A binder for this site on desulfoferrodoxin from Selenomonadaceae faces a mixed surface. Its loops and strands set charged lysines and glutamates beside nonpolar leucines and prolines, so covering the greasy parts also means accommodating polar groups that would otherwise bond to water.

The target sequence is: MAKRFFICKESGDIVGLIHDGGGKLSCCGEDLKELKANTTDAAQEKHVPVATYDKAARKVTVVVGSVAHPMTPEHLISWIHLETKKGAQICHLTPEDKPEAVFFLAEGDEPVAVYEYCNLHGLWKAEL

The starting binder, a 115-residue nanobody, is: QVQLQESGGGLVQAGGSLRLSCAASGSISELSAMTWYRQAPGKQREWVATMESYRRPRYASSVEGRFTLSRDNAKNTVYLQMNSLKPEDTAVYYCNLADPGGSYWGQGTQVTVSS

The two are predicted to dock like this:
């Protein structure tokens, strides 16, 4: 099943489901808003993450995107999330960072998908 | 179109407080960020604080603990409460609103902190 992320409009809290039991999620008296990947009308070349997997090093390198996304206080990639067959990893970013992440996988694991969140353009994904 | 109006600047002695307001009007995207920048004479504009569209504030290290953002949803206004002001906080403070399509700037409000 694809990874599901949600945001609370009141608090800005972002949650990802570890186990999807089919329940309805709410915060502050309102349903959480599901973040749907690749649905915002924005530049694909700046938002779709680009991932490279070096199997020998068990290393995934992610850049956002094929054209580097801005990293400013008002417009940034806030985090990059790697989904693997055995788990997940997240890299949090600030305006002082490049829109990039490096992940290392445990032996026997394999990368599946990479997600990134832009504070102005929402959630974006690429499959490996 | 989005229009921004800043207010609340003025002259205050070191250790004092001011509250800045940035009121936004017009069509405002759900995914937007309201940011305060400041610029002292002869210096580049520097980031002060950002209120994300979903009420998640972030602060520059130089002001964290002294400045606080808040938002009035009914007025679509972001406030910057500035406490324990220092002469180094003297600057023109600008409000920016960024949305998916671009950004908008206010005209600025002067804050002067005397020693």
């Amino acid at each position: 099943m694809a990874k599901r992320f949600f945001i609370c409009k009141e608090s800005g809290d972002i949650v990802g489901l570890i186990h999807d039991g089919g329940g309805k999620l709410s915060c502050c008296g309102e349903d959480l808003k599901e973040l749907k990947a690749n649905t915002t009308d924005a530049a694909q070349e700046k938002h779709v993450p680009v991932a490279t997997y070096d199997k020998a090093a068990r290393k995934v390198t992610v850049v956002v995107g094929s054209v580097a996304h801005p990293m400013t206080p008002e417009h940034l990639i806030s985090w990059i999330h790697l989904e693997t067959k055995k788990g997940a990893q997240i890299c949090h970013l600030t305006p002082e960072d490049k829109p990039e992440a490096v992940f290392f996988l445990a032996e026997g694991d394999e990368p599946v998908a990479v997600y990134e969140y832009c504070n102005l353009h929402g959630l974006w994904k690429a499959e490996l | 179109q989005v229009q921004l109006q800043e207010s609340g600047g003025g002259l205050v002695q070191a250790g004092g407080s001011l509250r800045l307001s940035c009121a936004a009007s017009g069509s405002i995207s759900e995914l937007s960020a309201m940011t305060w920048y400041r610029q002292a004479p002869g210096k580049q504009r520097e980031w002060v604080a950002t209120m994300e569209s979903y009420r998640r504030p972030r602060y520059a290290s130089s002001v964290e603990g002294r400045f606080t953002l808040s938002r009035d949803n009914a007025k679509n206004t972001v406030y910057l409460q500035m406490n324990s002001l220092k002469p180094e906080d003297t600057a023109v403070y600008y409000c920016n609103l960024a949305d998916p399509g671009g950004s908008y700037w206010g005209q600025g409000t002067q804050v002067t902190v005397s020693s």

Numbering runs sequentially along each chain and follows no antibody convention. Every structure here, like every shift in binding, is a computational estimate rather than a measurement. Each round edits the template, meaning the best design so far.

At the start, the binder's first recognition loop, CDR1, pairs Glu30 with target Lys9 and Lys33 and rests Leu31 on target Leu120. In CDR2, Glu52, Tyr54 and Arg58 meet the target around Asn119, Lys9 and Pro73, respectively. CDR3 reaches target Glu74 and His121, while framework residues Tyr37 and Trp47 meet target Glu74 and Pro73.

With p.Arg56His, the binder is expected to bind more tightly. Arg56 in CDR2 only grazes target Ser11 and Gly12, and histidine makes no lasting contact. Elsewhere, binder Ala33 settles against target Glu74, Pro100 against target His121, and Tyr54 hydrogen-bonds to target Lys33. The benefit may therefore be indirect, through how the loops sit. This variant becomes the template.

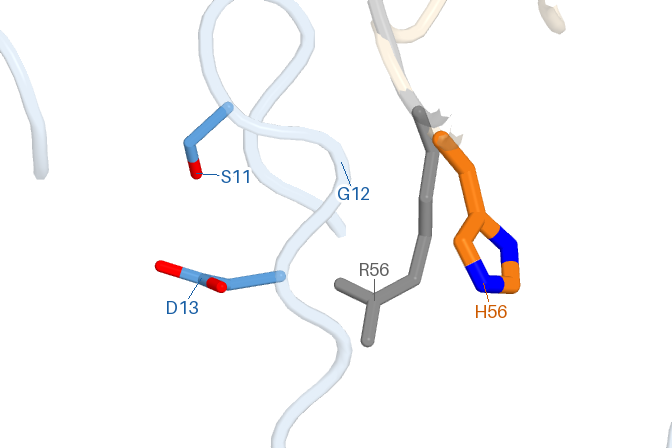
The p.Arg56His edit is shown near target Ser11, Gly12 and Asp13, with the old side chain gray, the new one orange and target residues blue. Only one of the repeated predictions is pictured each time, with dashes for its possible hydrogen bonds; the discussion ignores those that don't recur across predictions.

Predicted binding strength for the variant with p.Leu31Phe and p.Pro100Arg is higher than for the template. The larger Phe31 ring keeps leucine's contact with target Leu120 and also reaches Lys33, whose hydrocarbon stem can suit an aromatic face. In CDR3, Arg100 lies against target His121, as proline does, and adds a hydrogen bond to the Leu120 backbone.

Nearby, binder Tyr54 trades its hydrogen bond to target Lys33 for packing against Cys8 and Lys33, and its backbone bond with target Gly12 passes to binder Arg55. Binder Glu30 loses its salt bridge to target Lys9. This round cannot divide the credit, and both edits carry forward.

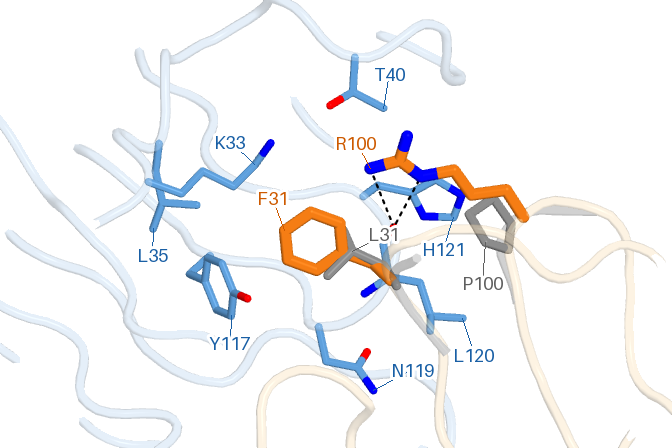
The p.Leu31Phe and p.Pro100Arg edits appear with target residues including Lys33, Leu120 and His121.

For p.Ala33Arg, the predicted outcome is a large loss of affinity. The small Ala33 in CDR1 sits against target Glu74. Arginine might seem a natural partner for that acid, but the variant has no reliable binding pose. A likely reading is that the long side chain lacks room, whatever its charge. The template keeps alanine.

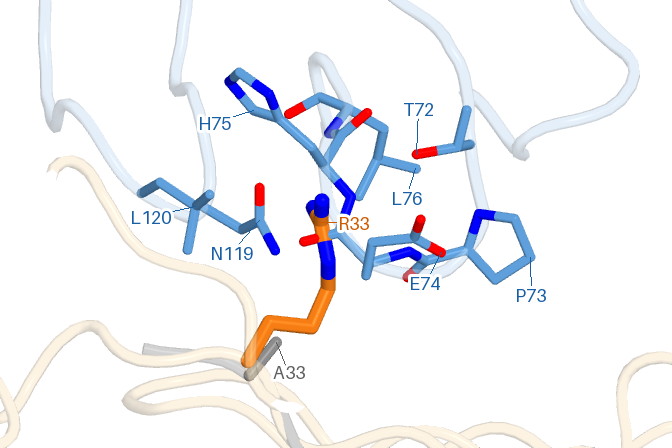
The p.Ala33Arg variant is laid onto the template's pose near target Pro73, Glu74 and Leu76.

Introducing p.Thr50Ser with p.Arg55Ser is predicted to lower binding sharply. In the template's CDR2, Thr50 just brushes target Pro73. Arg55 lies along target Glu10, forms a salt bridge with it, and hydrogen-bonds to the backbones of Glu10 and Gly12. Serine cannot supply that charge pair, but the variant cannot be placed with confidence, and either edit could be responsible. Neither is kept.

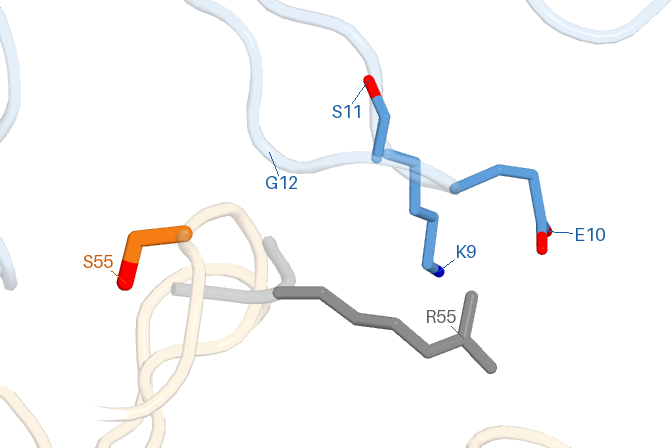
The p.Arg55Ser edit is overlaid on the template's pose beside target Lys9 through Gly12.

With p.Glu52Gln, the binder likely ranks below the template in modelled affinity. Glu52 rests against target Asn119, and glutamine, whose amide can donate as well as accept, adds hydrogen bonds to that residue's side chain and backbone. Binder Glu30 also regains target Lys9, and Tyr37 packs against target Glu74. However, binder Phe31 leaves target Leu120, and Tyr54 leaves target Ile7 and Cys8. The lost nonpolar packing may outweigh the new bonds. Glu52 stays.

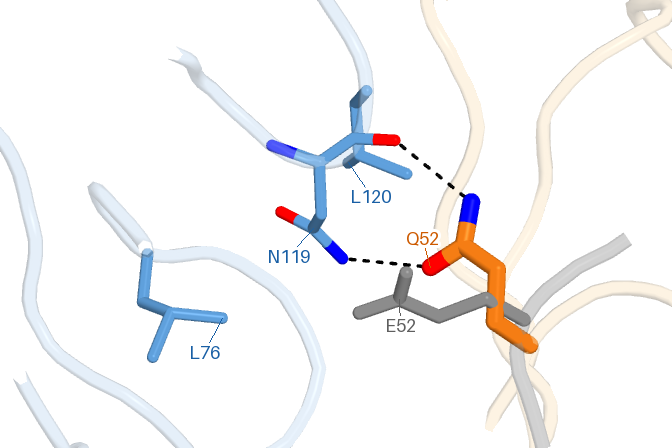
The p.Glu52Gln edit is drawn with target Leu76, Asn119 and Leu120.

Modelling p.Phe31Leu with p.Thr50Leu suggests much poorer binding to the target. One edit removes the ring spanning target Lys33 and Leu120, and the other puts a larger, nonpolar side chain near target Pro73. No dependable pose emerges to show which matters more, and the template is unchanged.

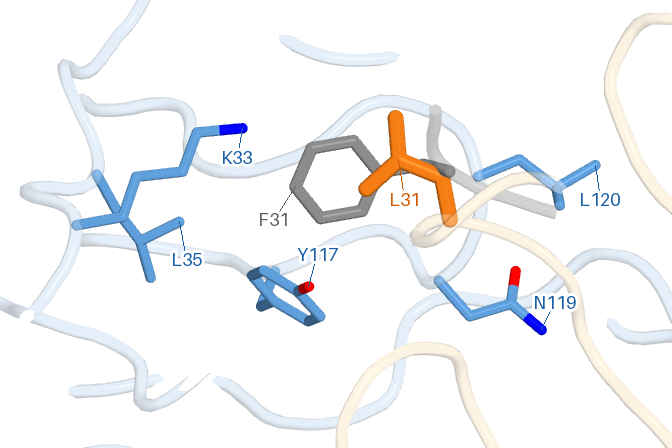
The p.Phe31Leu edit is shown among target Lys33, Leu35, Tyr117, Asn119 and Leu120.

With p.Thr35Asn, the binder is expected to bind far less tightly. Thr35, at the end of CDR1, hardly reaches target Glu74, and the variant's placement is uncertain, so contacts do not explain the drop. Threonine's branched shape, which favors strands, may support the nanobody's own structure here. It is retained.

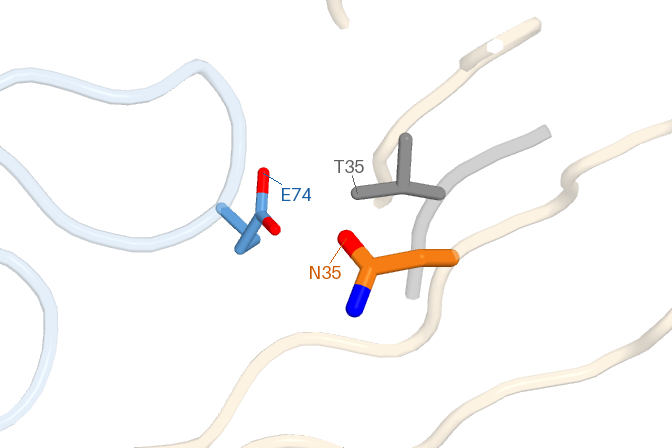
The p.Thr35Asn edit appears beside target Glu74.

Computed binding strength for the p.Arg55Tyr variant seems higher than for the template. Arginine's links to target Glu10 and Gly12 disappear, salt bridge included. Tyr55 instead leans on target Ser11 and pairs backbone to backbone with Lys9, while binder framework residue Arg71 gains its own hydrogen bond to the Lys9 backbone. Exposed salt bridges often contribute little because water competes for both partners, so a better fit along this target loop plausibly repays the loss. Tyr55 joins the template.

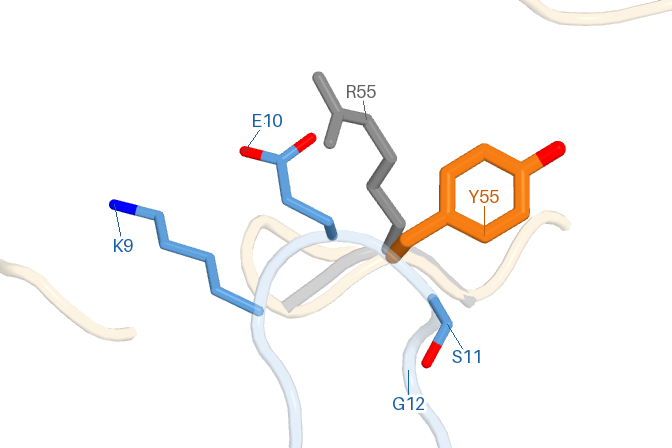
The p.Arg55Tyr edit is drawn with target Lys9, Glu10, Ser11 and Gly12.

For p.Tyr55Leu together with p.Arg100Ser, the prediction is a steep loss of affinity. The edits remove both the ring on target Ser11 and the long side chain that reaches the backbone of target Leu120. Weakening separate parts of the interface at once may be too much, but without a trustworthy pose the blame cannot be assigned. Both edits are dropped.

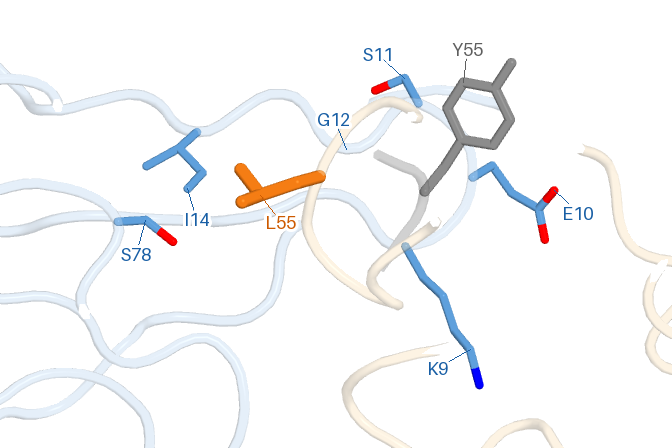
The p.Tyr55Leu edit is laid onto the template's pose near target Lys9 through Gly12, Ile14 and Ser78.

Introducing p.Arg58Gln is expected to lower binding greatly. Arg58 in CDR2 donates a hydrogen bond to the backbone of target Pro73. Glutamine is also a donor, but it is shorter and uncharged, and may fail to span the gap. That remains an inference, since the variant finds no convincing pose. The template keeps Arg58.

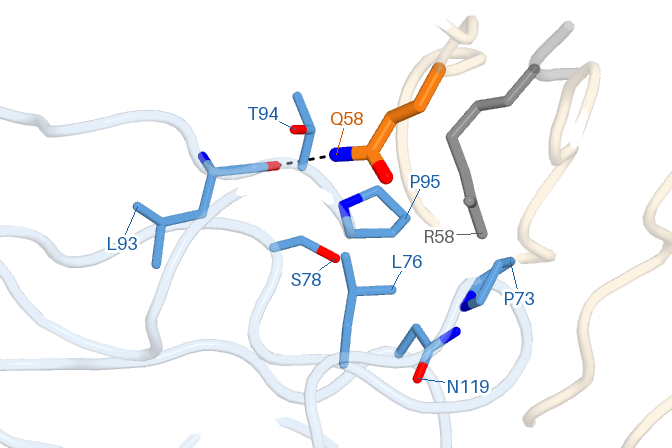
The p.Arg58Gln edit is shown with target residues including Pro73, Leu76 and Pro95.

With p.Phe31Leu alone, the binder likely ranks below the template in predicted affinity. Leucine still touches target Leu120 but no longer reaches Lys33, and binder Arg100 loses its bond to the Leu120 backbone. Because this round isolates position 31, it supports a contribution from the ring itself, probably through wider coverage. Phe31 remains.

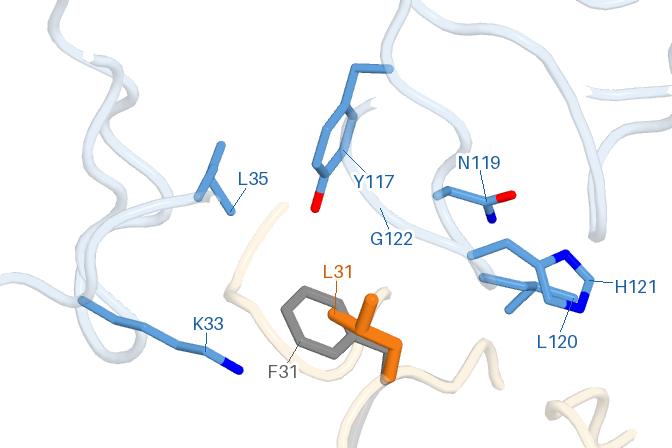
The p.Phe31Leu edit appears with target residues including Lys33, Leu120, His121 and Gly122.

Modelling p.Thr50Phe suggests far poorer binding. Threonine's faint contact with target Pro73 explains little, and the variant has no well-defined pose. Phenylalanine may crowd its neighbors. Serine and leucine here also accompany large predicted losses, though each comes with another edit, so threonine's particular shape may be what matters. Thr50 stays.

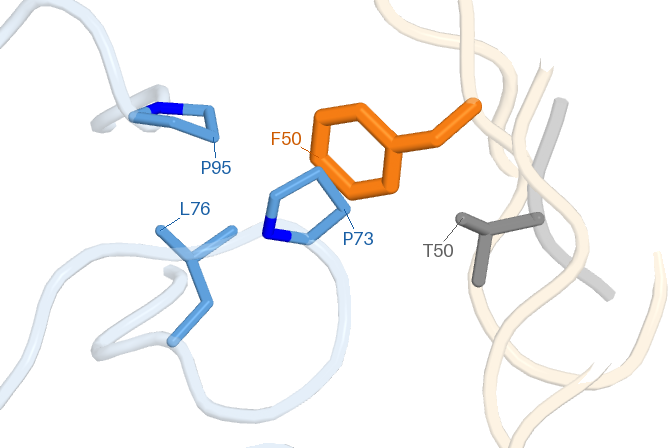
The p.Thr50Phe edit is drawn near target Pro73, Leu76 and Pro95.

With p.Tyr55Gly, the binder is expected to bind less tightly. Glycine preserves the backbone bond with target Lys9, which needs no side chain, and binder His56 takes over the contact with target Ser11. Yet binder Tyr54 loses target Cys8, and Arg71 loses the Lys9 backbone. Tyrosine may hold this region in register better than flexible glycine does, and it is kept.

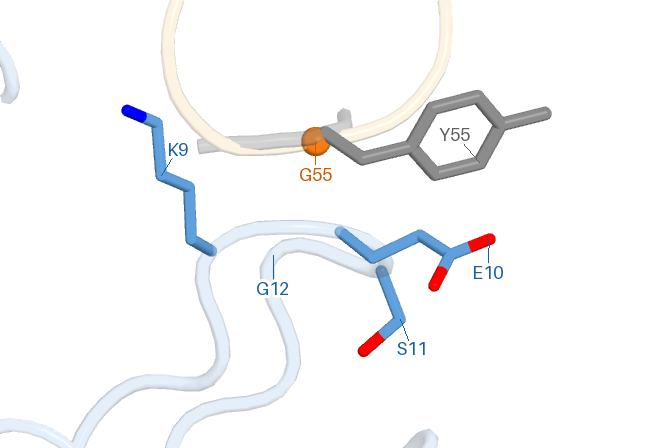
The p.Tyr55Gly edit is shown beside target Lys9 through Gly12.

Predicted binding strength for the p.Tyr54Trp variant is far lower than for the template. Tyr54 nestles among target Ile7, Cys8, Lys9 and Lys33. Tryptophan keeps Ile7 and Lys9 and adds a backbone bond with Gly12, but gives up Cys8 and Lys33. Binder Tyr55 shifts from target Lys9 and Ser11 to Gly12, and Phe31 loses target Lys33. The bulkier ring seems to displace the loop, and the edit is discarded.

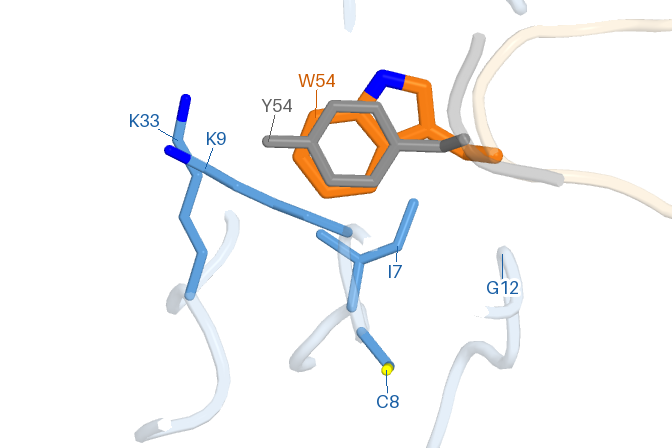
The p.Tyr54Trp edit appears among target Ile7, Cys8, Lys9, Gly12 and Lys33.

For p.Glu30Gly with p.Arg100His, the computed outcome is a large loss of affinity. Glycine gives up Glu30's packing and salt bridge with target Lys33. His100 contacts target His121 through packing and a backbone hydrogen bond, in place of arginine's bond to Leu120. Binder Phe31 exchanges target Lys33 for Gly122, and Tyr54 loses target Cys8. A loosened hold around Lys33 is a plausible cause, although neither edit is isolated. Neither carries forward.

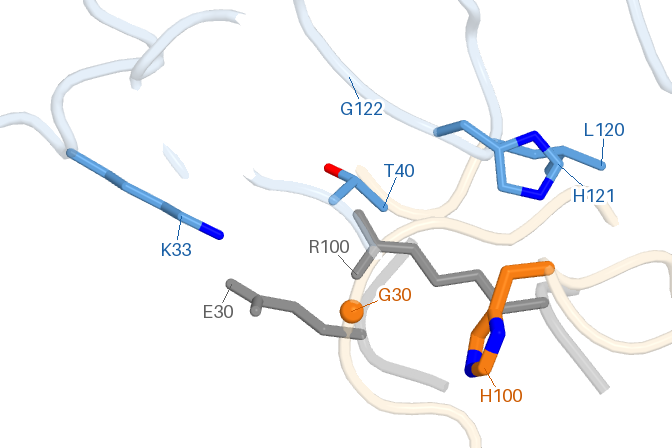
The p.Glu30Gly and p.Arg100His edits are drawn with target Lys33, Thr40, Leu120, His121 and Gly122.

The best design overall carries p.Leu31Phe, p.Arg55Tyr, p.Arg56His and p.Pro100Arg. It is predicted to bind far better than the starting nanobody, and its interface is modelled with confidence.

Its sequence is: QVQLQESGGGLVQAGGSLRLSCAASGSISEFSAMTWYRQAPGKQREWVATMESYYHPRYASSVEGRFTLSRDNAKNTVYLQMNSLKPEDTAVYYCNLADRGGSYWGQGTQVTVSS

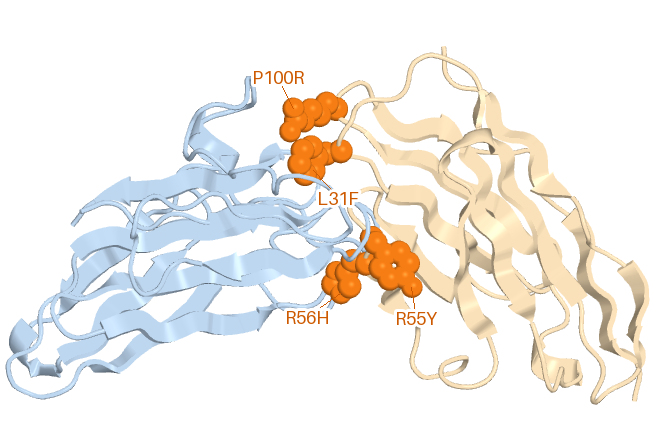
The whole final complex is shown with the target pale blue, the binder pale orange and the side chains that differ from the start as orange spheres.

The predictions favor a binder with well-fitted aromatic rings: Phe31 across target Lys33 and Leu120, Tyr54 against target Ile7 through Lys9 and Lys33, and Tyr55 on target Ser11, with its backbone paired to Lys9. Around these they favor long hydrogen-bond donors, with binder Arg58, Arg71 and Arg100 reaching the backbones of target Pro73, Lys9 and Leu120. Acidic Glu30 and Glu52 meet target Lys33 and Asn119, while binder Tyr37, Trp47 and Ala98 cover target Pro73 and Glu74. Among these charged residues, only Glu52 and Arg58 are tested singly.

The predictions also favor a small residue at binder position 33, threonine at 35 and 50, and histidine over arginine at 56. They argue against extra bulk at 33, 50 or 54, against shortening 31, 55 or 58, and against gaining polar bonds at the expense of nonpolar packing. Even a residue that scarcely meets this target may not be free to change.